# Fitting an antibody to a Bacteroidota copper chaperone

How does an antibody grip a surface that water already suits so well? This site on a copper chaperone from Bacteroidota mixes acidic and basic side chains with polar loops and scattered hydrophobic groups, so a binder must compensate for the water it displaces. The structures and binding verdicts here all come from computation, with no experiment behind them.

The target sequence is: MKKLIGLMALILFPFLGSAKADMDTLVFKVSGNCEMCKERIEDALDVKGVKTADWNQKTKMITVVYDKSKITEDKIHELITKAGYETSKKAADQDAYKELPGCCQYDQTQHKPKKSEAKP

The starting antibody Fv is: VH: QVQLQQSGAELVKPGASVKLSCKASGYTDDDPWIQWVKQRPGQGLEWIGEINLISGNTNYNQKFKGKATLTVDTSSSTAYMQLSSLTSEDSAVYYCANLSWPMNYWGQGTTLTVSS VL: DVVMTQTPLSLPVSLGDQASISCRSSQSVVLANGRSYIHWYLQKPGQSPKLLIYKTSNRFSGVPDRFSGSGSGTDFTLKISRVEAEDLGVYFCSQIYRVPITFGGGTKLEIK

This is the structural model for those sequences.
């Protein structure tokens, strides 16, 4: 029952400092259900300026590592929402959402009325 | 290991209706969707629509609205497809499936023959 | 709807040959990064289709490495490096990017 001990000996290479990108990390909620959602959300962020994107299916949280000189937080949210997925800051594009397969339509996996906004 | 068990072959007259079944076992609550696919002999595959085994929610290919009606018995995890106003164009093998990944499952298919 | 067009319709081969099957989509099925949601299936006589390749190039569990998928934009290819007898049957491409899910018309791989 040992969780991965993320003791990150994050060894910065100070001799590479002049080449280091202006990296930052975002953590925020993205609505989604299944492994196909994970791949679609992460694929939407596989663009210039984003180093990694890891959406957790259980927690609904995404961790995004990105280069602030190449892409903005607003653009990161926009890319996800244009793929049909609601974020903590921004509603999903409803035309994109409606074209998703059923397992990716996170509002339809519950016994609730259809909504114009994604559910957190 | 998901298993999809479909009902047996059907021979019906034009104008009638038929109800095909698909019993699911071993699926997870993460992806409880069943898709229906039509295959006419020697032809490609057509997606008819899908149903959620827990909620009963459906999505239809617009081409099959009015032809196909998807329902579910949640207590038995059995999906149903009713095909109405049958014509010879409805003669086909009908599959139930889950078309996602990493789990991709197909039932064995049900042959429907519409013959006068 | 996204129309999937496969070529060839029939592909006669000898065992041990290399085989290549093309699939073209009528609309983009890719994200901005070029990733695409194209699946490849094999259907043997009397059987249900079985998934071989998902998301253009990923082999499904248990699929031999002689199968490979590639492509970008609207043009996609399935390759079989050395055809074996168990590879014979009908191959379908499919897009699962948007509903309705659509399939190519099929390519029959058969012995010369």
């Amino acid at each position: 029952m040992k969780k991965l001990i993320g003791l990150m000996a994050l060894i910065l290479f100070p001799f590479l400092g002049s080449a280091k990108a202006d990296m930052d990390t975002l953590v925020f909620k993205v609505s989604g259900n299944c492994e196909m959602c994970k791949e679609r959300i992460e694929d939407a962020l596989d663009v210039k300026g984003v180093k990694t994107a890891d959406w957790n299916q259980k927690t609904k949280m995404i961790t995004v590592v990105y280069d602030k000189s190449k892409i903005t937080e607003d653009k990161i949210h926009e890319l996800i929402t244009k793929a049909g997925y609601e974020t903590s800051k921004k509603a999903a594009d409803q035309d994109a959402y409606k074209e998703l397969p059923g397992c990716c339509q996170y509002d339809q996996t519950q016994h609730k009325p259809k909504k114009s906004e994604a559910k957190p | 290991q998901v298993q999809l068990q479909q009902s047996g072959a059907e021979l019906v007259k034009p104008g009638a209706s038929v109800k095909l079944s698909c019993k699911a076992s071993g699926y997870t609550d993460d992806d409880p969707w069943i898709q229906w696919v039509k295959q006419r002999p020697g032809q490609g595959l057509e997606w008819i629509g899908e149903i959620n085994l827990i909620s009963g929610n459906t999505n239809y290919n617009q081409k099959f609205k009015g032809k196909a009606t998807l329902t579910v018995d949640t207590s038995s995890s059995t999906a149903y497809m009713q095909l109405s106003s049958l014509t010879s164009e409805d003669s086909a093998v009908y599959y139930c499936a889950n078309l996602s990944w990493p789990m991709n499952y197909w039932g064995q298919g049900t042959t429907l023959t519409v013959s006068s | 709807d996204v129309v999937m067009t496969q070529t060839p319709l029939s592909l006669p081969v000898s065992l041990g040959d290399q085989a290549s099957i093309s699939c073209r989509s009528s609309q983009s099925v890719v994200l901005a990064n070029g990733r695409s949601y194209i699946h490849w299936y094999l259907q043997k006589p009397g059987q249900s289709p079985k998934l071989l390749i998902y998301k253009t190039s990923n082999r499904f569990s248990g699929v031999p490495d002689r199968f490979s998928g590639s492509g970008s934009g609207t043009d996609f290819t399935l390759k079989i490096s050395r055809v074996e007898a168990e590879d014979l049957g009908v191959y379908f491409c499919s897009q699962i990017y948007r509903v309705p899910i659509t399939f190519g018309g099929g390519t029959k791989l058969e012995i010369k």

HC and LC mark the antibody's heavy and light chains, each numbered sequentially rather than by an antibody convention. A script picks the mutations and applies them to the best design so far, called the working design.

1. Does LC Y37L tighten or loosen binding? It loosens it, by the look of the prediction. LC Tyr37 rests against target Arg40 and hydrogen-bonds to target Asp43. Leucine has neither the ring nor the hydroxyl, which probably explains the loss, although the variant yields no reliable bound structure to inspect. Tyrosine stays.

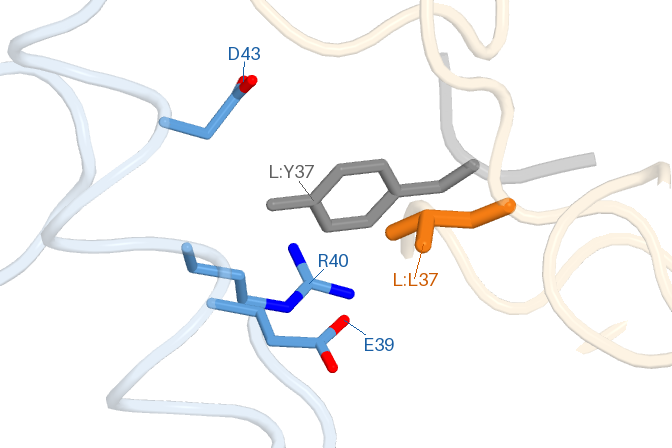
LC Y37L is shown with the old side chain in gray, the new one in orange, and target Glu39, Arg40 and Asp43 in blue. Here and below, any dashes link polar atoms that lie close in one sampled model; only those that persist from model to model count as bonds in the text.

2. Do HC D30E, LC I96T and LC Y97F together improve or worsen binding? They are predicted to worsen it, and are dropped. Beforehand, HC Asp30 only grazes target Cys34 and Gln57, while LC Ile96 and Tyr97 hydrogen-bond to target Arg40 through their backbones. Such bonds could in principle survive new side chains, but the variant cannot be placed with confidence, so the cause remains unclear.

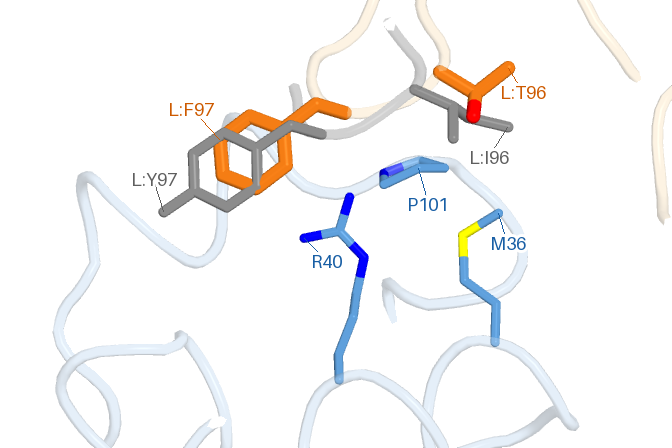
LC I96T and Y97F appear with target Met36, Arg40 and Pro101.

3. Does combining HC W33T, W101I and P102K hurt binding? Yes, computed binding suffers. HC Trp33 lies against target Gly102, Cys103 and Gln108. HC Trp101 covers target Met36 and hydrogen-bonds to target Glu39, and HC Pro102 meets target Glu35. The variant has no dependable docked arrangement and is discarded. Removing broad aromatic surfaces is a plausible cause, but no single mutation can be blamed.

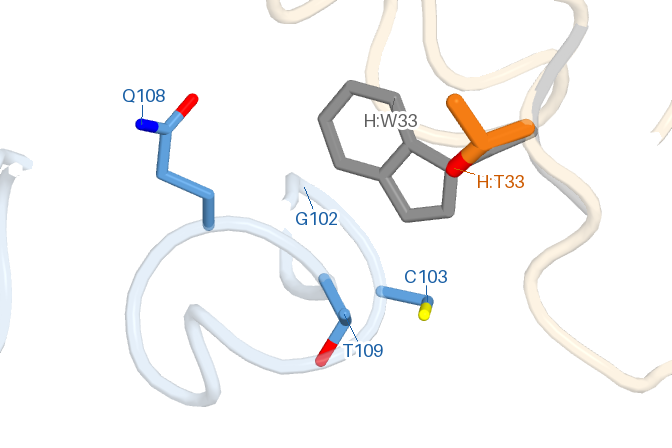
HC W33T is laid onto the earlier design's pose beside target Gly102, Cys103, Gln108 and Thr109.

4. Would a colleague be right that HC S100H binds more poorly than the working design? No, predicted binding is comparable. HC Ser100 just brushes target Met36, whereas histidine presses against target Met36 and Cys103. Meanwhile, HC Trp101 loses its own contact with that methionine, so gain and loss may cancel. Serine stays.

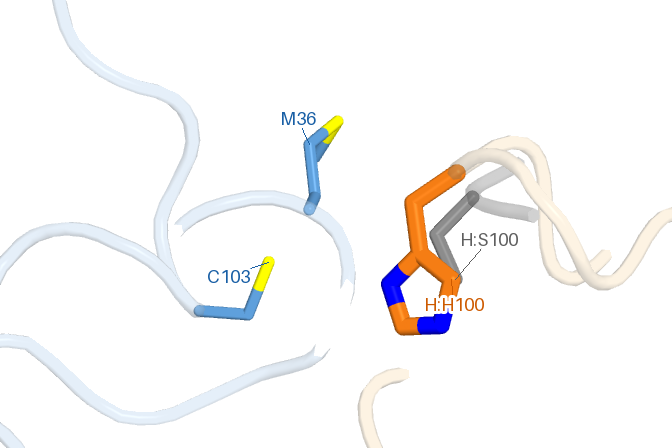
HC S100H is drawn with target Met36 and Cys103.

5. How does LC V99I alter the interaction? The modelled interaction is enhanced. Isoleucine keeps valine's packing and backbone-to-backbone hydrogen bond with target Glu99, and also reaches target Leu100. Elsewhere, HC Asn59 gains a hydrogen bond to target Gln105. The extra carbon probably helps by burying more hydrophobic surface, and the mutation joins the working design.

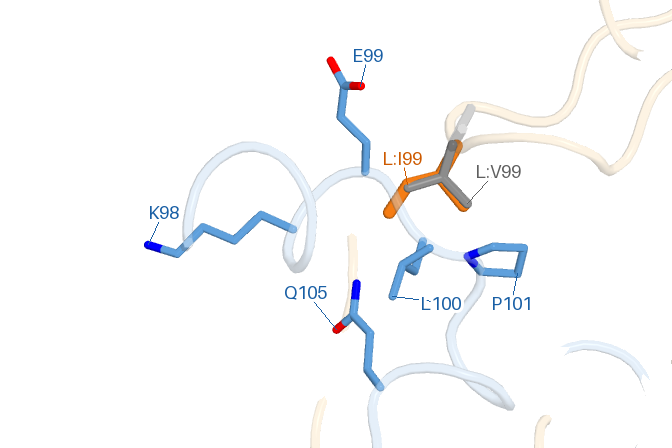
LC V99I appears with target Lys98, Glu99, Leu100, Pro101 and Gln105.

6. Is LC I99N affinity-enhancing, affinity-reducing or neutral? It is predicted to reduce affinity. Asparagine preserves the backbone bond to target Glu99 but gives up the packing against target Glu99 and Leu100, and HC Asn59 loses its hydrogen bond to target Gln108. A polar amide appears to be a poor substitute for hydrocarbon here, so isoleucine remains.

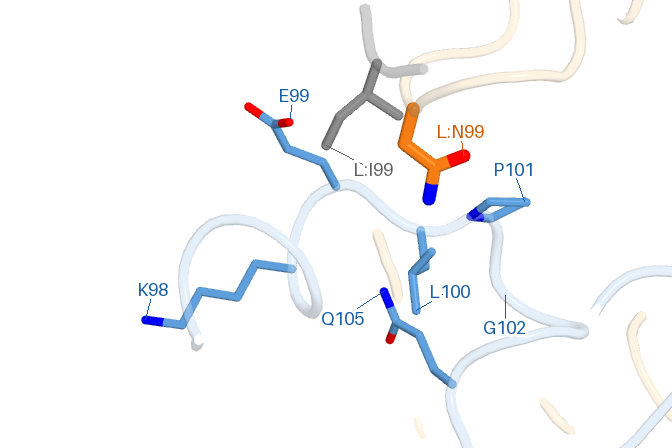
LC I99N is shown among target Lys98, Glu99, Leu100, Pro101, Gly102 and Gln105.

7. With HC D29N, LC A32T and LC N33D, is binding tightened or loosened? Loosened, according to the model. HC position 29 makes no lasting contact either way. LC Ala32 and Asn33 only skim target Asp43 and Asp46 in the working design. The new threonine hydrogen-bonds to the backbone of target Asp43, but the new aspartate brings a negative charge close to target Asp46. Repulsion is a likely, though unisolated, cause, and the set is dropped.

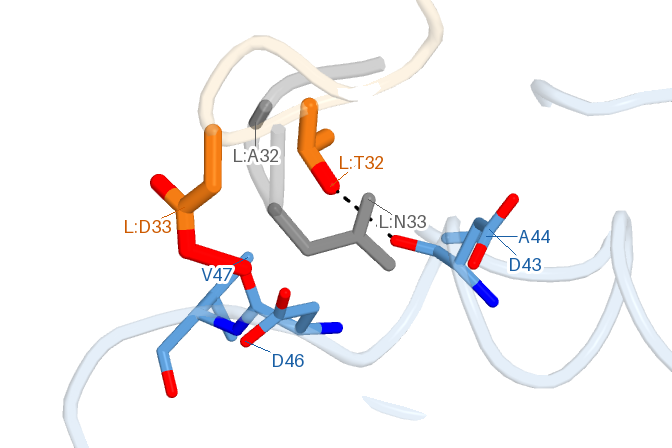
LC N33D and A32T appear with target Asp43, Ala44, Asp46 and Val47, with the old binder laid onto the new pose.

8. Do HC S55N, HC W101Y and LC Y97L improve or worsen binding? They improve predicted binding, and all are carried forward. HC Asn55 keeps serine's hydrogen bond to the backbone of target Gln108 and adds contact with target Lys112. HC Trp101 at this stage engages only target Met36, while tyrosine also touches and hydrogen-bonds to target Glu39, a natural partner for a hydroxyl. LC Leu97 retains the backbone bond to target Arg40. Elsewhere, HC Asp30 and Trp33 gain hydrogen bonds to target Gln57 and Thr109 respectively, although HC Asn59 releases target Gln105. The credit belongs to the set.

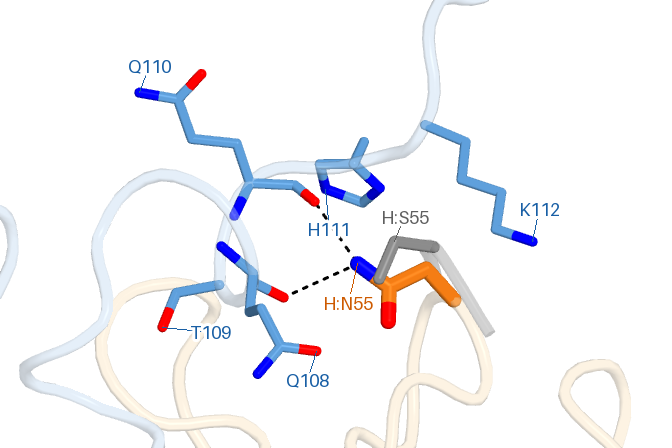
HC S55N is drawn beside target Gln108 through Lys112.

9. Do HC N55T, LC L31F and LC K55H hurt binding? Yes, binding is expected to weaken. HC Thr55 keeps asparagine's contacts and adds target His111, while LC Phe31 trades target Asp43 for target Leu100. LC Lys55 forms salt bridges with target Glu39 and Asp43, but the shorter, mostly neutral histidine hardly reaches the glutamate. Losing that charge pairing may outweigh the new packing, though it is not tested alone. None is kept.

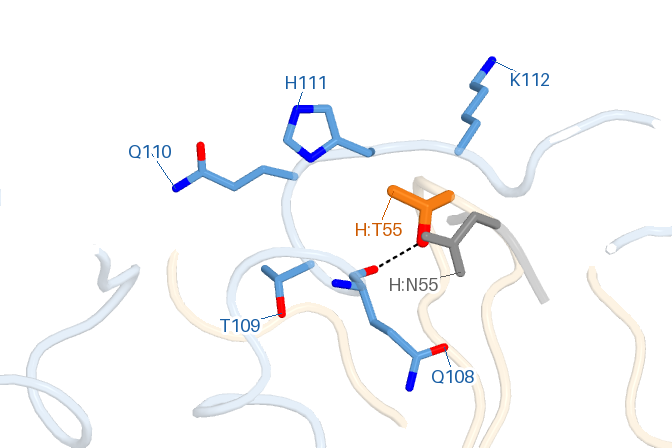
HC N55T is drawn beside target Gln108 through Lys112.

10. Is it true that LC G34S binds more poorly than the working design? No, it is predicted to bind more strongly. LC Gly34 only grazes target Asp46, whereas serine settles against target Asp43. Neighbouring LC Asn33 gains packing and a hydrogen bond at target Asp46, although LC Leu31 loses target Ala83. The small side chain may seat this loop better, and it is adopted.

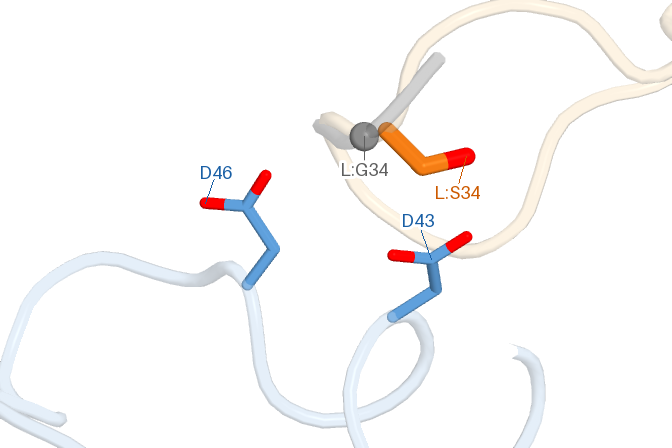
LC G34S appears with target Asp43 and Asp46.

11. How does LC A32R alter the interaction? The computed interaction is greatly diminished. LC Ala32 touches target Ala44, and arginine extends to target Val47 and Leu79 as well. However, LC Asn33 loses its backbone hydrogen bond and packing with target Asp46. A bulky, charged residue among hydrophobic neighbours may unseat the loop, so extra contact need not help. The variant is discarded.

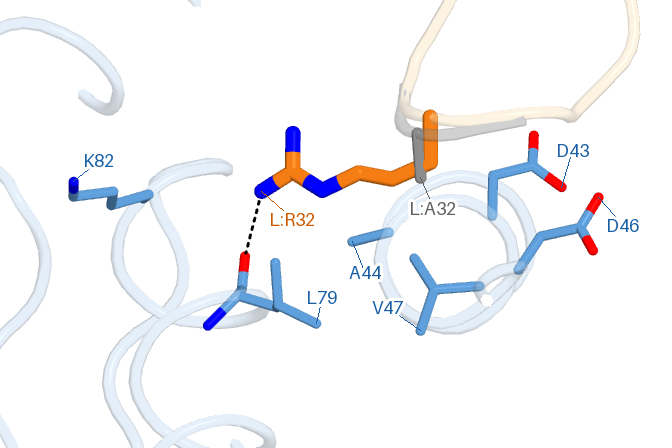
LC A32R is shown with target Asp43, Ala44, Asp46, Val47, Leu79 and Lys82.

12. Is the combination of LC A32G, I96V and R98K affinity-enhancing, affinity-reducing or neutral? It enhances predicted affinity and becomes the working design. LC Gly32 reduces alanine's packing against target Ala44 to a light touch. LC Val96 loses target Met36 but keeps its backbone bond to target Arg40, and LC Lys98 preserves the salt bridge with target Glu99. These contacts do not explain the gain.

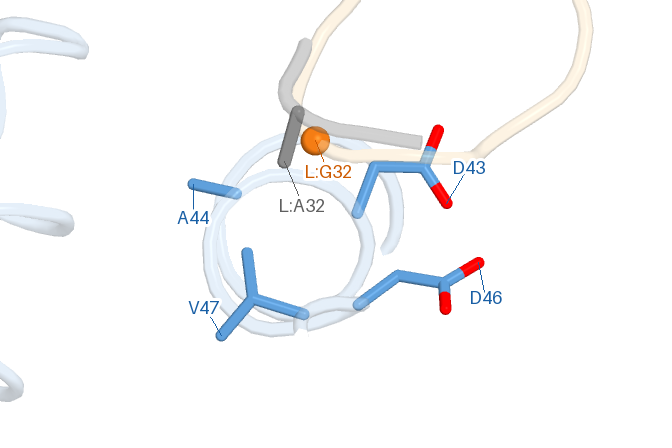
LC A32G appears with target Asp43, Ala44, Asp46 and Val47.

13. Does LC L97F tighten or loosen binding? Seemingly neither, in the model. Phenylalanine keeps the backbone bond to target Arg40 and adds packing against it, and LC Leu31 regains target Ala83. However, LC Val96 loses its own bond to that arginine. The exchange looks even, and leucine stays.

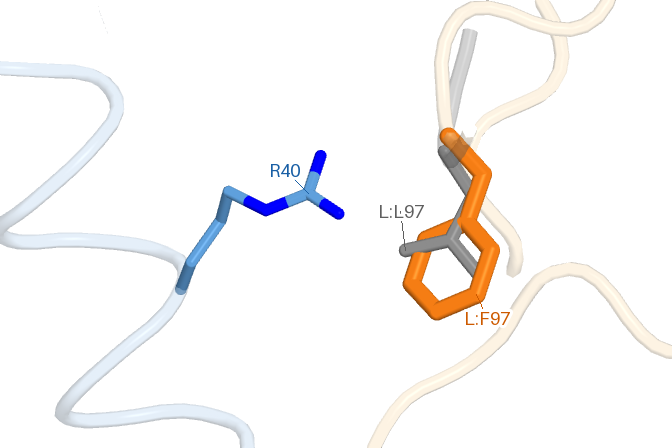
LC L97F is drawn with target Arg40.

14. Do HC D31G, LC L31V and LC S34A improve or worsen binding? They worsen computed binding and are dropped. HC Gly31 loses aspartate's contact with target Cys103, and adjacent HC Pro32 parts from target Thr109. LC Val31 swaps target Arg40 for target Ala44, while LC Ala34 still meets target Asp43. Trimming these side chains together probably sacrifices useful packing.

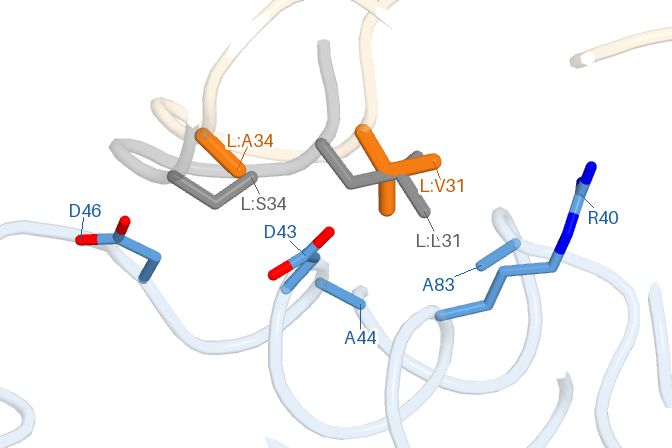
LC L31V and S34A appear with target Arg40, Asp43, Ala44, Asp46 and Ala83.

The best design overall is variant 12, which is predicted to bind far better than the start and has a confidently modelled interface. It carries HC S55N and W101Y, plus LC A32G, G34S, I96V, Y97L, R98K and V99I.

Its sequence is: VH: QVQLQQSGAELVKPGASVKLSCKASGYTDDDPWIQWVKQRPGQGLEWIGEINLINGNTNYNQKFKGKATLTVDTSSSTAYMQLSSLTSEDSAVYYCANLSYPMNYWGQGTTLTVSS VL: DVVMTQTPLSLPVSLGDQASISCRSSQSVVLGNSRSYIHWYLQKPGQSPKLLIYKTSNRFSGVPDRFSGSGSGTDFTLKISRVEAEDLGVYFCSQVLKIPITFGGGTKLEIK

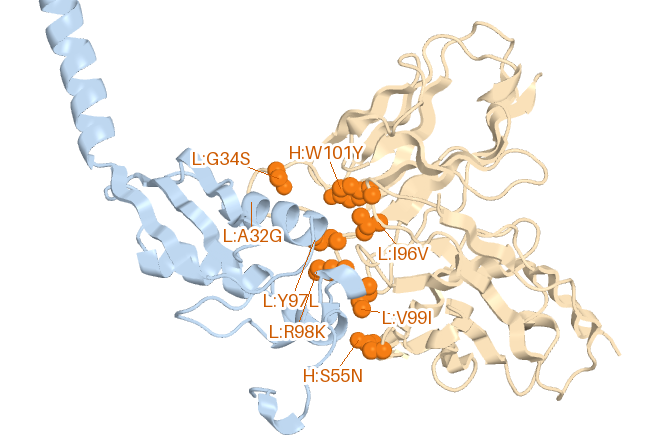
The final complex shows the target in pale blue and the antibody in pale orange, with side chains that differ from the start as orange spheres.

So what does this target want? Around target Glu39, Arg40 and Asp43, the predictions favor a positive lysine at LC 55, tyrosine's ring and hydroxyl at LC 37, and backbone hydrogen bonds from LC 96 and 97. Near target Glu99 and Leu100, they favor a positive charge at LC 98 and hydrophobic isoleucine at LC 99. The favored heavy chain keeps aromatic residues at HC 33 and 101, with asparagines at HC 52, 55, 57 and 59 hydrogen-bonding to target Gln108.

Beside target Asp43 and Asp46, the predictions prefer a small residue at LC 32 and serine at LC 34. They argue most clearly against arginine at LC 32, leucine at LC 37 and asparagine at LC 99. With less certainty, because these mutations come in groups, they also discourage an acid at LC 33, losing the charge at LC 55 and stripping away the heavy chain's aromatic contacts.